The target is the DNA/RNA-binding protein Alba from a Thermoprotei archaeon.

Target sequence: MESGNTVYIGKKPIIKYILACITLFHEGLNKITIKARGRSIERAINVVESLRKYYMSDIKVHDVRLGSEIVRSINGEPRRVSTITIYLIRNST

Starting minibinder sequence: DEEEEEEGEEPFYGNVKFAEKGMTEEQAQKAFDSLKKQFRKAMEADGESEEDIEFFEKALEKLKKGILDQIKELNQ

The structures and binding effects described here may be plausible, but all are computed and none is measured.

The first step puts leucine in place of the binder's Tyr13, tryptophan in place of Gly14 and histidine in place of Leu63. It scores far below the starting design, which remains the parent, the best design so far. In the parent, strand residues 13 and 14 form backbone hydrogen bonds with Alba's Leu66, while Leu63 in the second helix rests on Alba's Ile45 and Val64. The variant cannot be placed reliably, so its contacts are unknown.

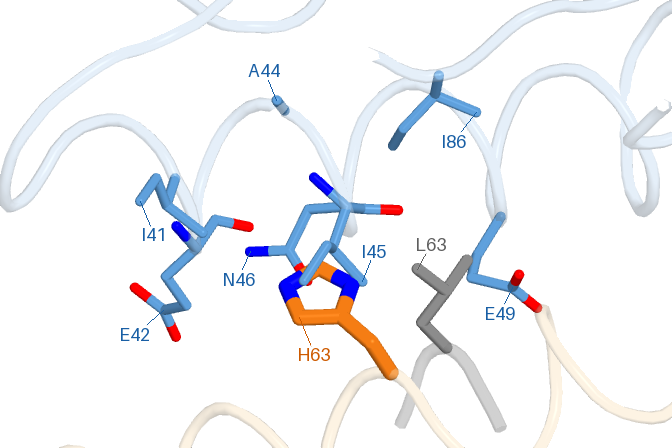
Histidine (orange) in place of Leu63 (gray), with the variant laid onto the parent's pose and target residues, including Ile41 and Ile45, in blue. Each close-up shows one of several predicted models, with close polar atoms joined by dashes; the text follows the consensus of the predictions, so the two can differ.

With aspartate in place of Gly14 and tyrosine in place of Val16, the design scores far below the parent. The original residues pair with the backbone of Alba's Leu66 and Val64. Larger side chains may obstruct this pairing, though no dependable model of the complex emerges to confirm it.

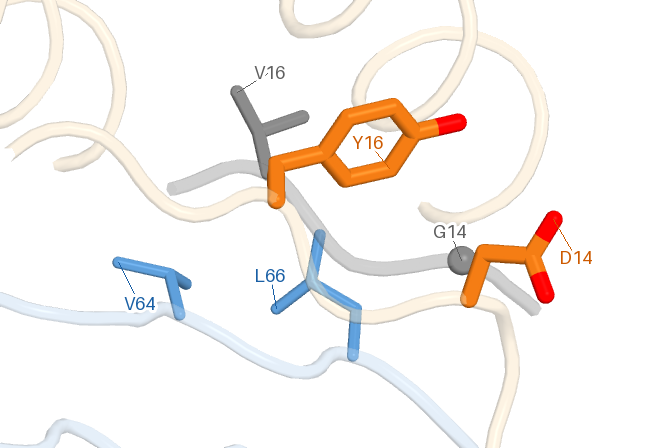
Aspartate in place of Gly14 and tyrosine in place of Val16, with Alba's Val64 and Leu66.

Glutamine in place of Ile67, together with tyrosine in place of Leu74, scores below the parent. These helix positions still touch Alba's Val61 and Lys60, respectively, but the binder's Gln70 loses its packing and hydrogen bond with that valine. New hydrogen bonds along the binder's strand apparently do not compensate.

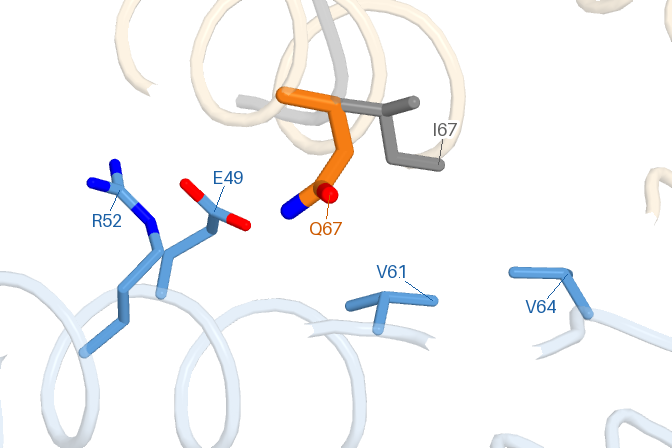
Glutamine in place of Ile67, with Alba's Glu49, Arg52, Val61 and Val64.

Serine in place of Tyr13 and methionine in place of Leu35 leave the design about level with the parent, and neither is kept. Serine preserves the backbone bond to Alba's Leu66 but gives up tyrosine's packing and its hydrogen bond to Alba's Ser68. Methionine, in the first helix, reaches Alba's Val64 as well as Leu66. Either the effects cancel or both are small.

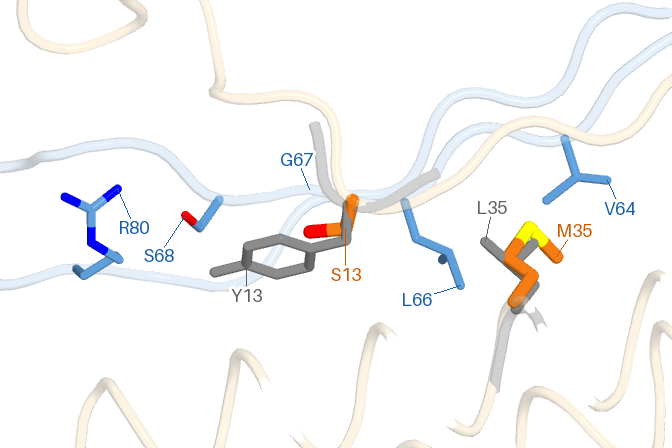
Serine in place of Tyr13 and methionine in place of Leu35, with Alba's Val64, Leu66 and Ser68.

Arginine in place of Asn15, with alanine in place of Val16, scores above the parent, and both edits carry forward. Where asparagine only grazes the target, arginine forms a salt bridge with Alba's Asp63 and lies against Alba's Arg65 despite their like charges. Alanine retains the backbone bond to Alba's Val64. The salt bridge is a plausible contributor, but its effect cannot be separated from that of the smaller neighbour.

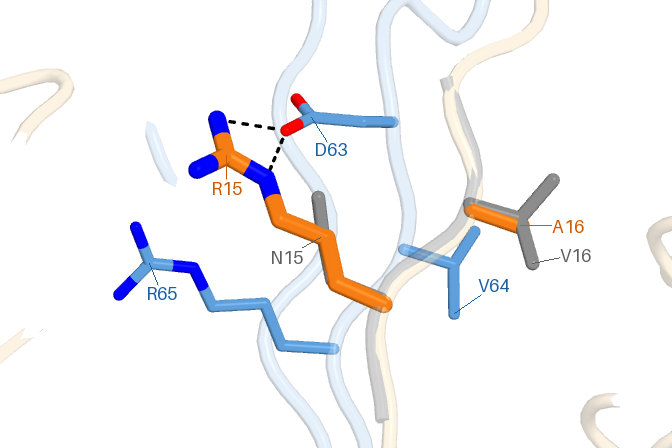
Arginine in place of Asn15 and alanine in place of Val16, with Alba's Asp63, Val64 and Arg65.

The next step, proline in place of Glu9 and tyrosine in place of Phe56, scores about the same as the parent, which is retained. Loop position 9 has no lasting target contact in either form. Tyrosine keeps the ring's contacts with Alba's Gly38 and Ile41 and adds Ser82, suggesting room for a hydroxyl but little need for one.

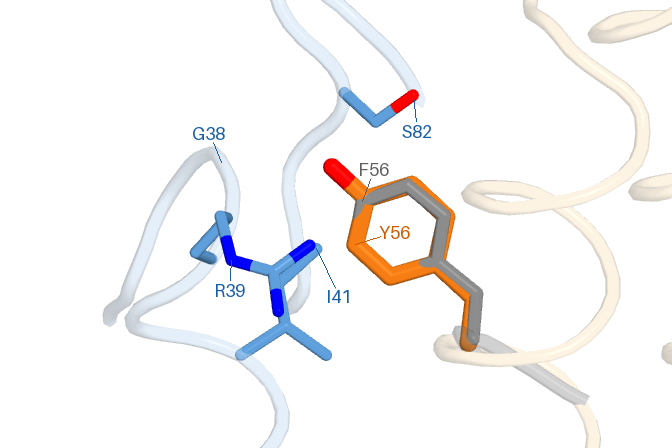
Tyrosine in place of Phe56, with Alba's Gly38, Arg39, Ile41 and Ser82.

Aspartate in place of Glu5 and methionine in place of Ile67 bring the score below the parent's. Position 5 loses only a marginal contact with Alba's Arg65. Methionine still meets Alba's Val61, but the binder's Lys17 and Leu35 come away from Alba's Asp63 and Val64. Branched isoleucine may seat the helix better than flexible methionine or glutamine, although neither is tested alone.

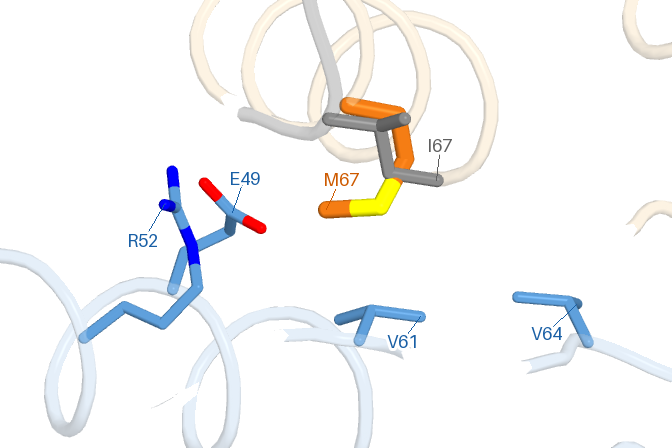
Methionine in place of Ile67, with Alba's Glu49, Arg52, Val61 and Val64.

A variant with leucine in place of Tyr13 and proline in place of Ala59 scores below the parent. Leucine touches Alba's Leu66 and Gly67 but makes neither of tyrosine's hydrogen bonds. Proline stays against Alba's Glu42, yet the binder's Phe55 loses contact with that glutamate, and its Asp52 loses a salt bridge to Alba's Arg39. Lacking an amide hydrogen, proline may distort the second helix.

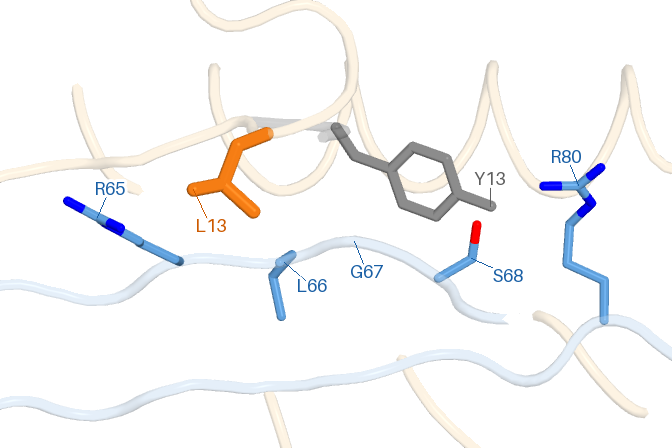
Leucine in place of Tyr13, with Alba's Leu66, Gly67 and Ser68.

Aspartate in place of Glu3, lysine in place of Glu4 and glutamine in place of Phe39 together score below the parent. Neither loop position holds the target before or after. In the first helix, Phe39 covers Alba's Leu66 and Ser82, whereas glutamine touches the leucine and hydrogen-bonds to the serine. That polar bond may be a poor exchange for an aromatic ring on a hydrophobic surface.

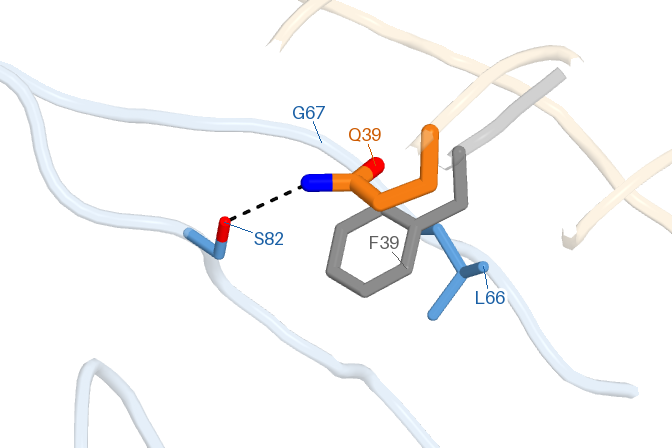
Glutamine in place of Phe39, with Alba's Leu66, Gly67 and Ser82.

With tyrosine in place of both Asp46 and Phe55, the design scores on a par with the parent and is not adopted. Position 46 still leans on Alba's Arg80. Tyr55 keeps the packing against Alba's Arg39 and Glu42 and adds a hydrogen bond to the glutamate, perhaps merely replacing one made with water.

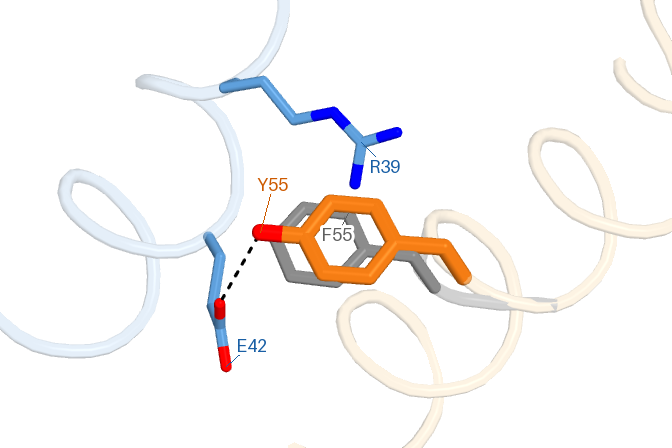
Tyrosine in place of Phe55, with Alba's Arg39 and Glu42.

Tyrosine in place of Gly14, combined with threonine in place of Phe55, scores below the parent. Position 14 keeps its backbone bond to Alba's Leu66, but the binder's Tyr13 no longer packs there. Threonine hardly reaches Alba's Glu42, which also loses its salt bridge to the binder's Lys62. Crowding at the strand and lost coverage at the helix could both contribute.

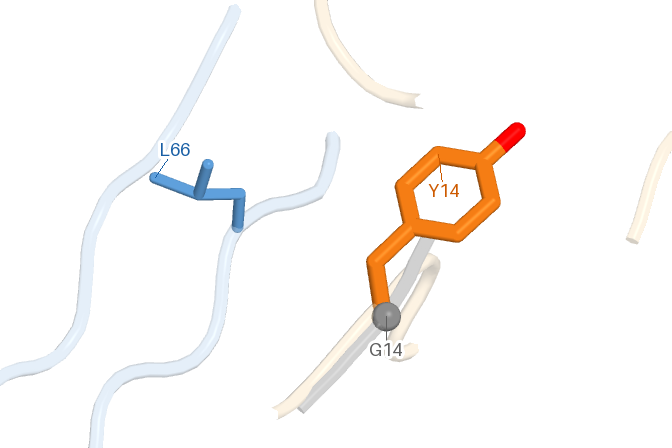
Tyrosine in place of Gly14, with Alba's Leu66.

Putting arginine in place of Lys17 and glutamine in place of Ala59 gives a score below the parent's. Arginine gains a salt bridge to Alba's Asp63, and glutamine still touches Alba's Glu42. However, the binder's Asp52 and Phe55 lose their contacts with Alba's Arg39, and the binder's Lys62 loses its bridge to the glutamate. A longer side chain at position 59 may displace the helix.

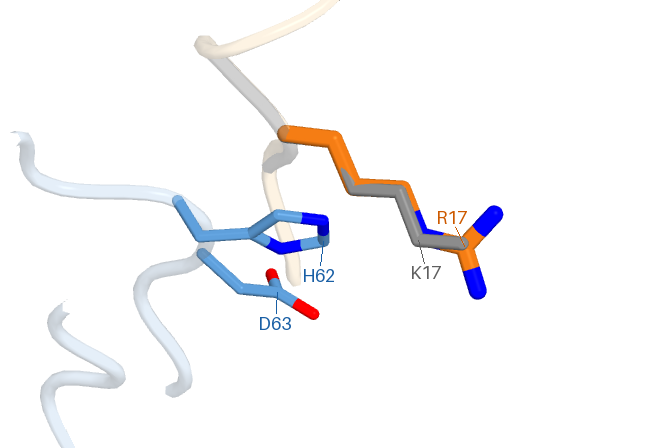
Arginine in place of Lys17, with Alba's His62 and Asp63.

Glycine in place of Ala16 with tryptophan in place of Phe18 scores far below the parent. Glycine keeps its backbone pairing and tryptophan still touches Alba's Val64, but the backbone bond from position 18 to Alba's His62 disappears. Packing by the binder's Lys17 and Leu35 on Alba's Asp63 and Val64 goes too. A looser strand, an oversized ring or both may be responsible.

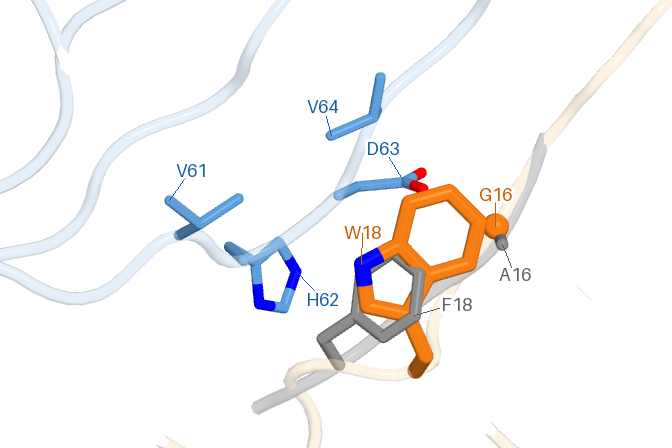
Glycine in place of Ala16 and tryptophan in place of Phe18, with Alba's Val61 through Val64.

When lysine stands in place of Arg15 and tryptophan in place of Ala16, the design scores far below the parent. Lysine remains beside Alba's positively charged Arg65 without the offsetting salt bridge to Alba's Asp63. Tryptophan keeps the backbone bond to Alba's Val64, but the binder's Leu35 loses that valine, possibly through crowding.

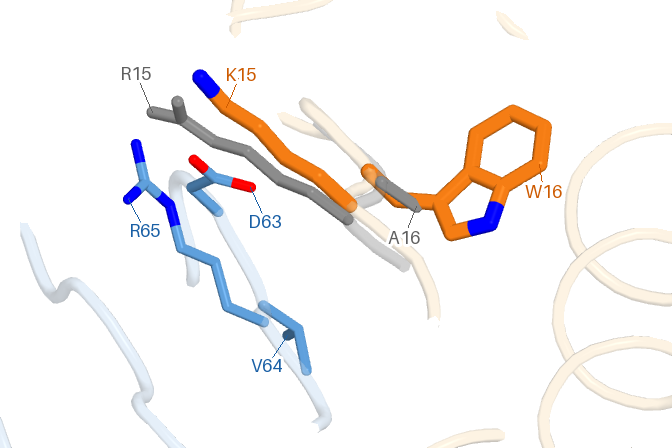
Lysine in place of Arg15 and tryptophan in place of Ala16, with Alba's Asp63, Val64 and Arg65.

Another step combines leucine in place of Tyr13, lysine in place of Gly14 and glycine in place of Ala59, and it scores far below the parent. Lysine retains the backbone bond to Alba's Leu66, but position 13 loses all stable contact. Glycine only brushes Alba's Glu42 and Ile45 and tends to destabilize helices, so strand and helix may suffer together.

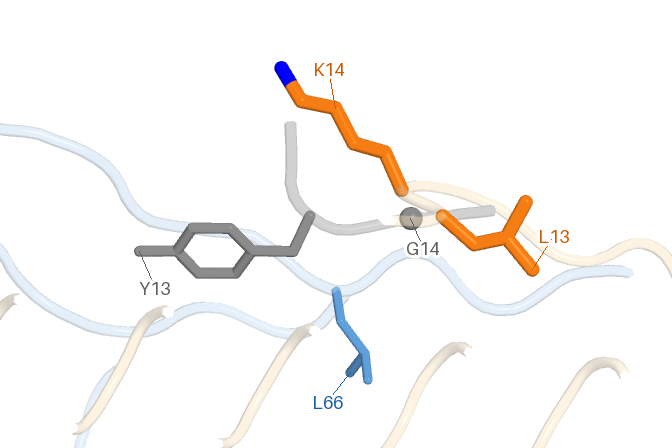
Leucine in place of Tyr13 and lysine in place of Gly14, with Alba's Leu66 and the parent laid onto the variant's pose.

Tyrosine in place of both Asp1 and Phe18 scores below the parent. Position 1 has no persistent target contact either way, and Tyr18 keeps the backbone bond to Alba's His62 and the packing on Alba's Val64. The contacts do not explain the decline.

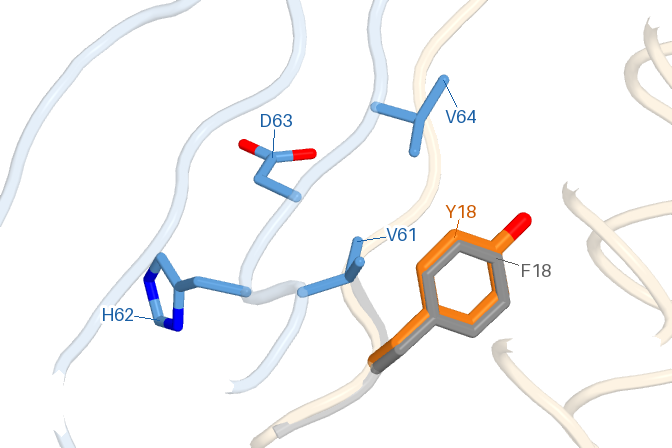
Tyrosine in place of Phe18, with Alba's Val61 through Val64.

With leucine in place of Glu7, alanine in place of Pro11 and serine in place of Ala19, the design scores above the parent and succeeds it. Previously unengaged, position 7 now pairs with the backbone of Alba's Ile70 and packs against Alba's Ile70, Arg72 and Pro78. The binder's Glu9 also bonds to that isoleucine's backbone. Alanine keeps the backbone bond to Alba's Ser68 while losing contact with Alba's Arg80, and serine adds a hydrogen bond to Alba's His62. The gain may come from securing both ends of the strand, though no edit is isolated.

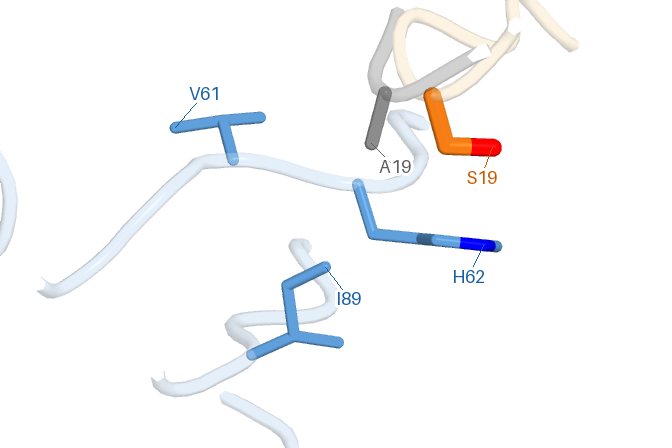
Serine in place of Ala19, with Alba's Val61, His62 and Ile89.

Isoleucine in place of Phe12 and alanine in place of Tyr13 lift the score above the parent's, and both are kept. Isoleucine takes over the packing on Alba's Arg65. Alanine retains only the backbone bond to Alba's Leu66, while the binder's Asp46 gains contact with Alba's Arg80. As the serine variant also suggests, the tyrosine ring seems dispensable, but the contacts give no clear reason for the improvement.

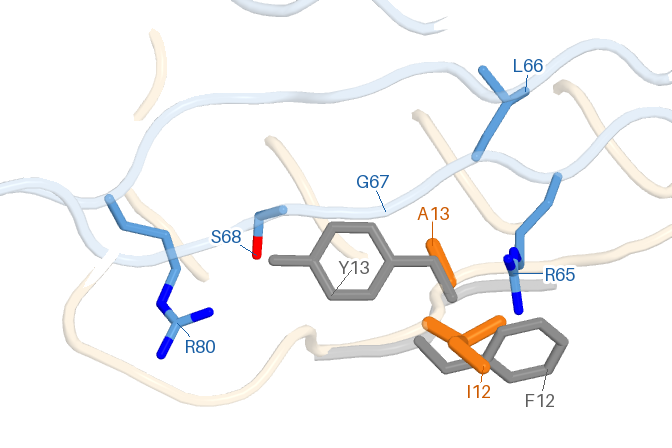
Isoleucine in place of Phe12 and alanine in place of Tyr13, with Alba's Arg65, Leu66, Ser68 and Arg80.

Leucine in place of Ala11, serine in place of Met43 and threonine in place of Glu48 score roughly level with the parent, which stands. Leucine keeps the backbone bond to Alba's Ser68 and adds packing on Alba's Arg80, with no evident net benefit. Positions 43 and 48 only skim Alba's Ser82 in either form.

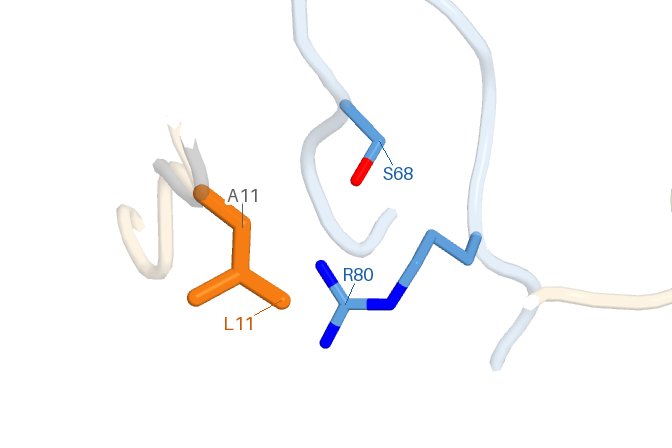
Leucine in place of Ala11, with Alba's Ser68 and Arg80.

The best design overall carries Leu7, Ala11, Ile12, Ala13, Arg15, Ala16 and Ser19. It scores far above the starting design, and its interface is predicted with confidence.

Final sequence: DEEEEELGEEAIAGRAKFSEKGMTEEQAQKAFDSLKKQFRKAMEADGESEEDIEFFEKALEKLKKGILDQIKELNQ

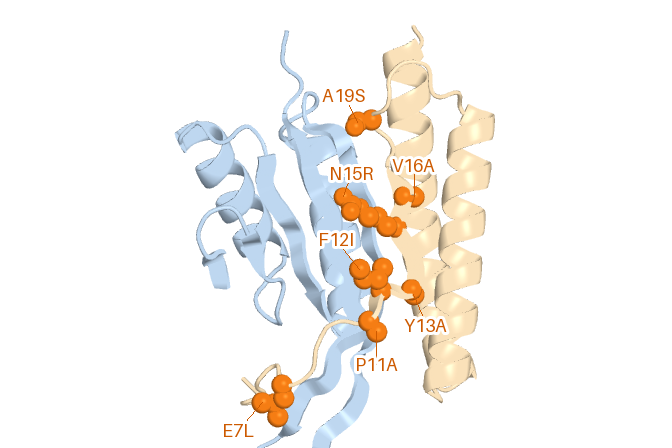
The whole final complex, with Alba in pale blue, the binder in pale orange and side chains that differ from the start as orange spheres.

Against this target, the predictions favor a binder that pairs backbone to backbone with Alba's strand, from His62 to Arg72. Binder positions 11, 13, 14, 16 and 18 carry the core of this pairing, and loop positions 5 and 7 extend it. The favored side chains are small at the centre, with alanine at 13, glycine at 14 and alanine at 16. Around them sit nonpolar residues at 7 and 12 against Alba's Arg72 and Arg65, arginine at 15 for Alba's Asp63, phenylalanine at 18 on Alba's Val64 and serine at 19 for Alba's His62.

From the helices, the predictions favor hydrophobic cover. The binder's Leu35, Phe39 and Leu60 surround Alba's Leu66, while its Phe56, Leu63 and Ile67 meet Alba's Ile41, Ile45 and Val61, respectively. Alba's Glu42 is best served by an aromatic ring at binder position 55, alanine at 59 and a salt bridge from Lys62.

The predictions disfavor replacing the binder's Gly14 or Ala59, placing glycine or a large aromatic at 16, enlarging the ring at 18, and using leucine at 13, glutamine at 39 or a flexible side chain at 67. These cautions all come from combined edits, so they are firmest where several variants agree. An added hydrogen bond or salt bridge does not reliably improve predicted binding, particularly when existing contacts are lost along with it.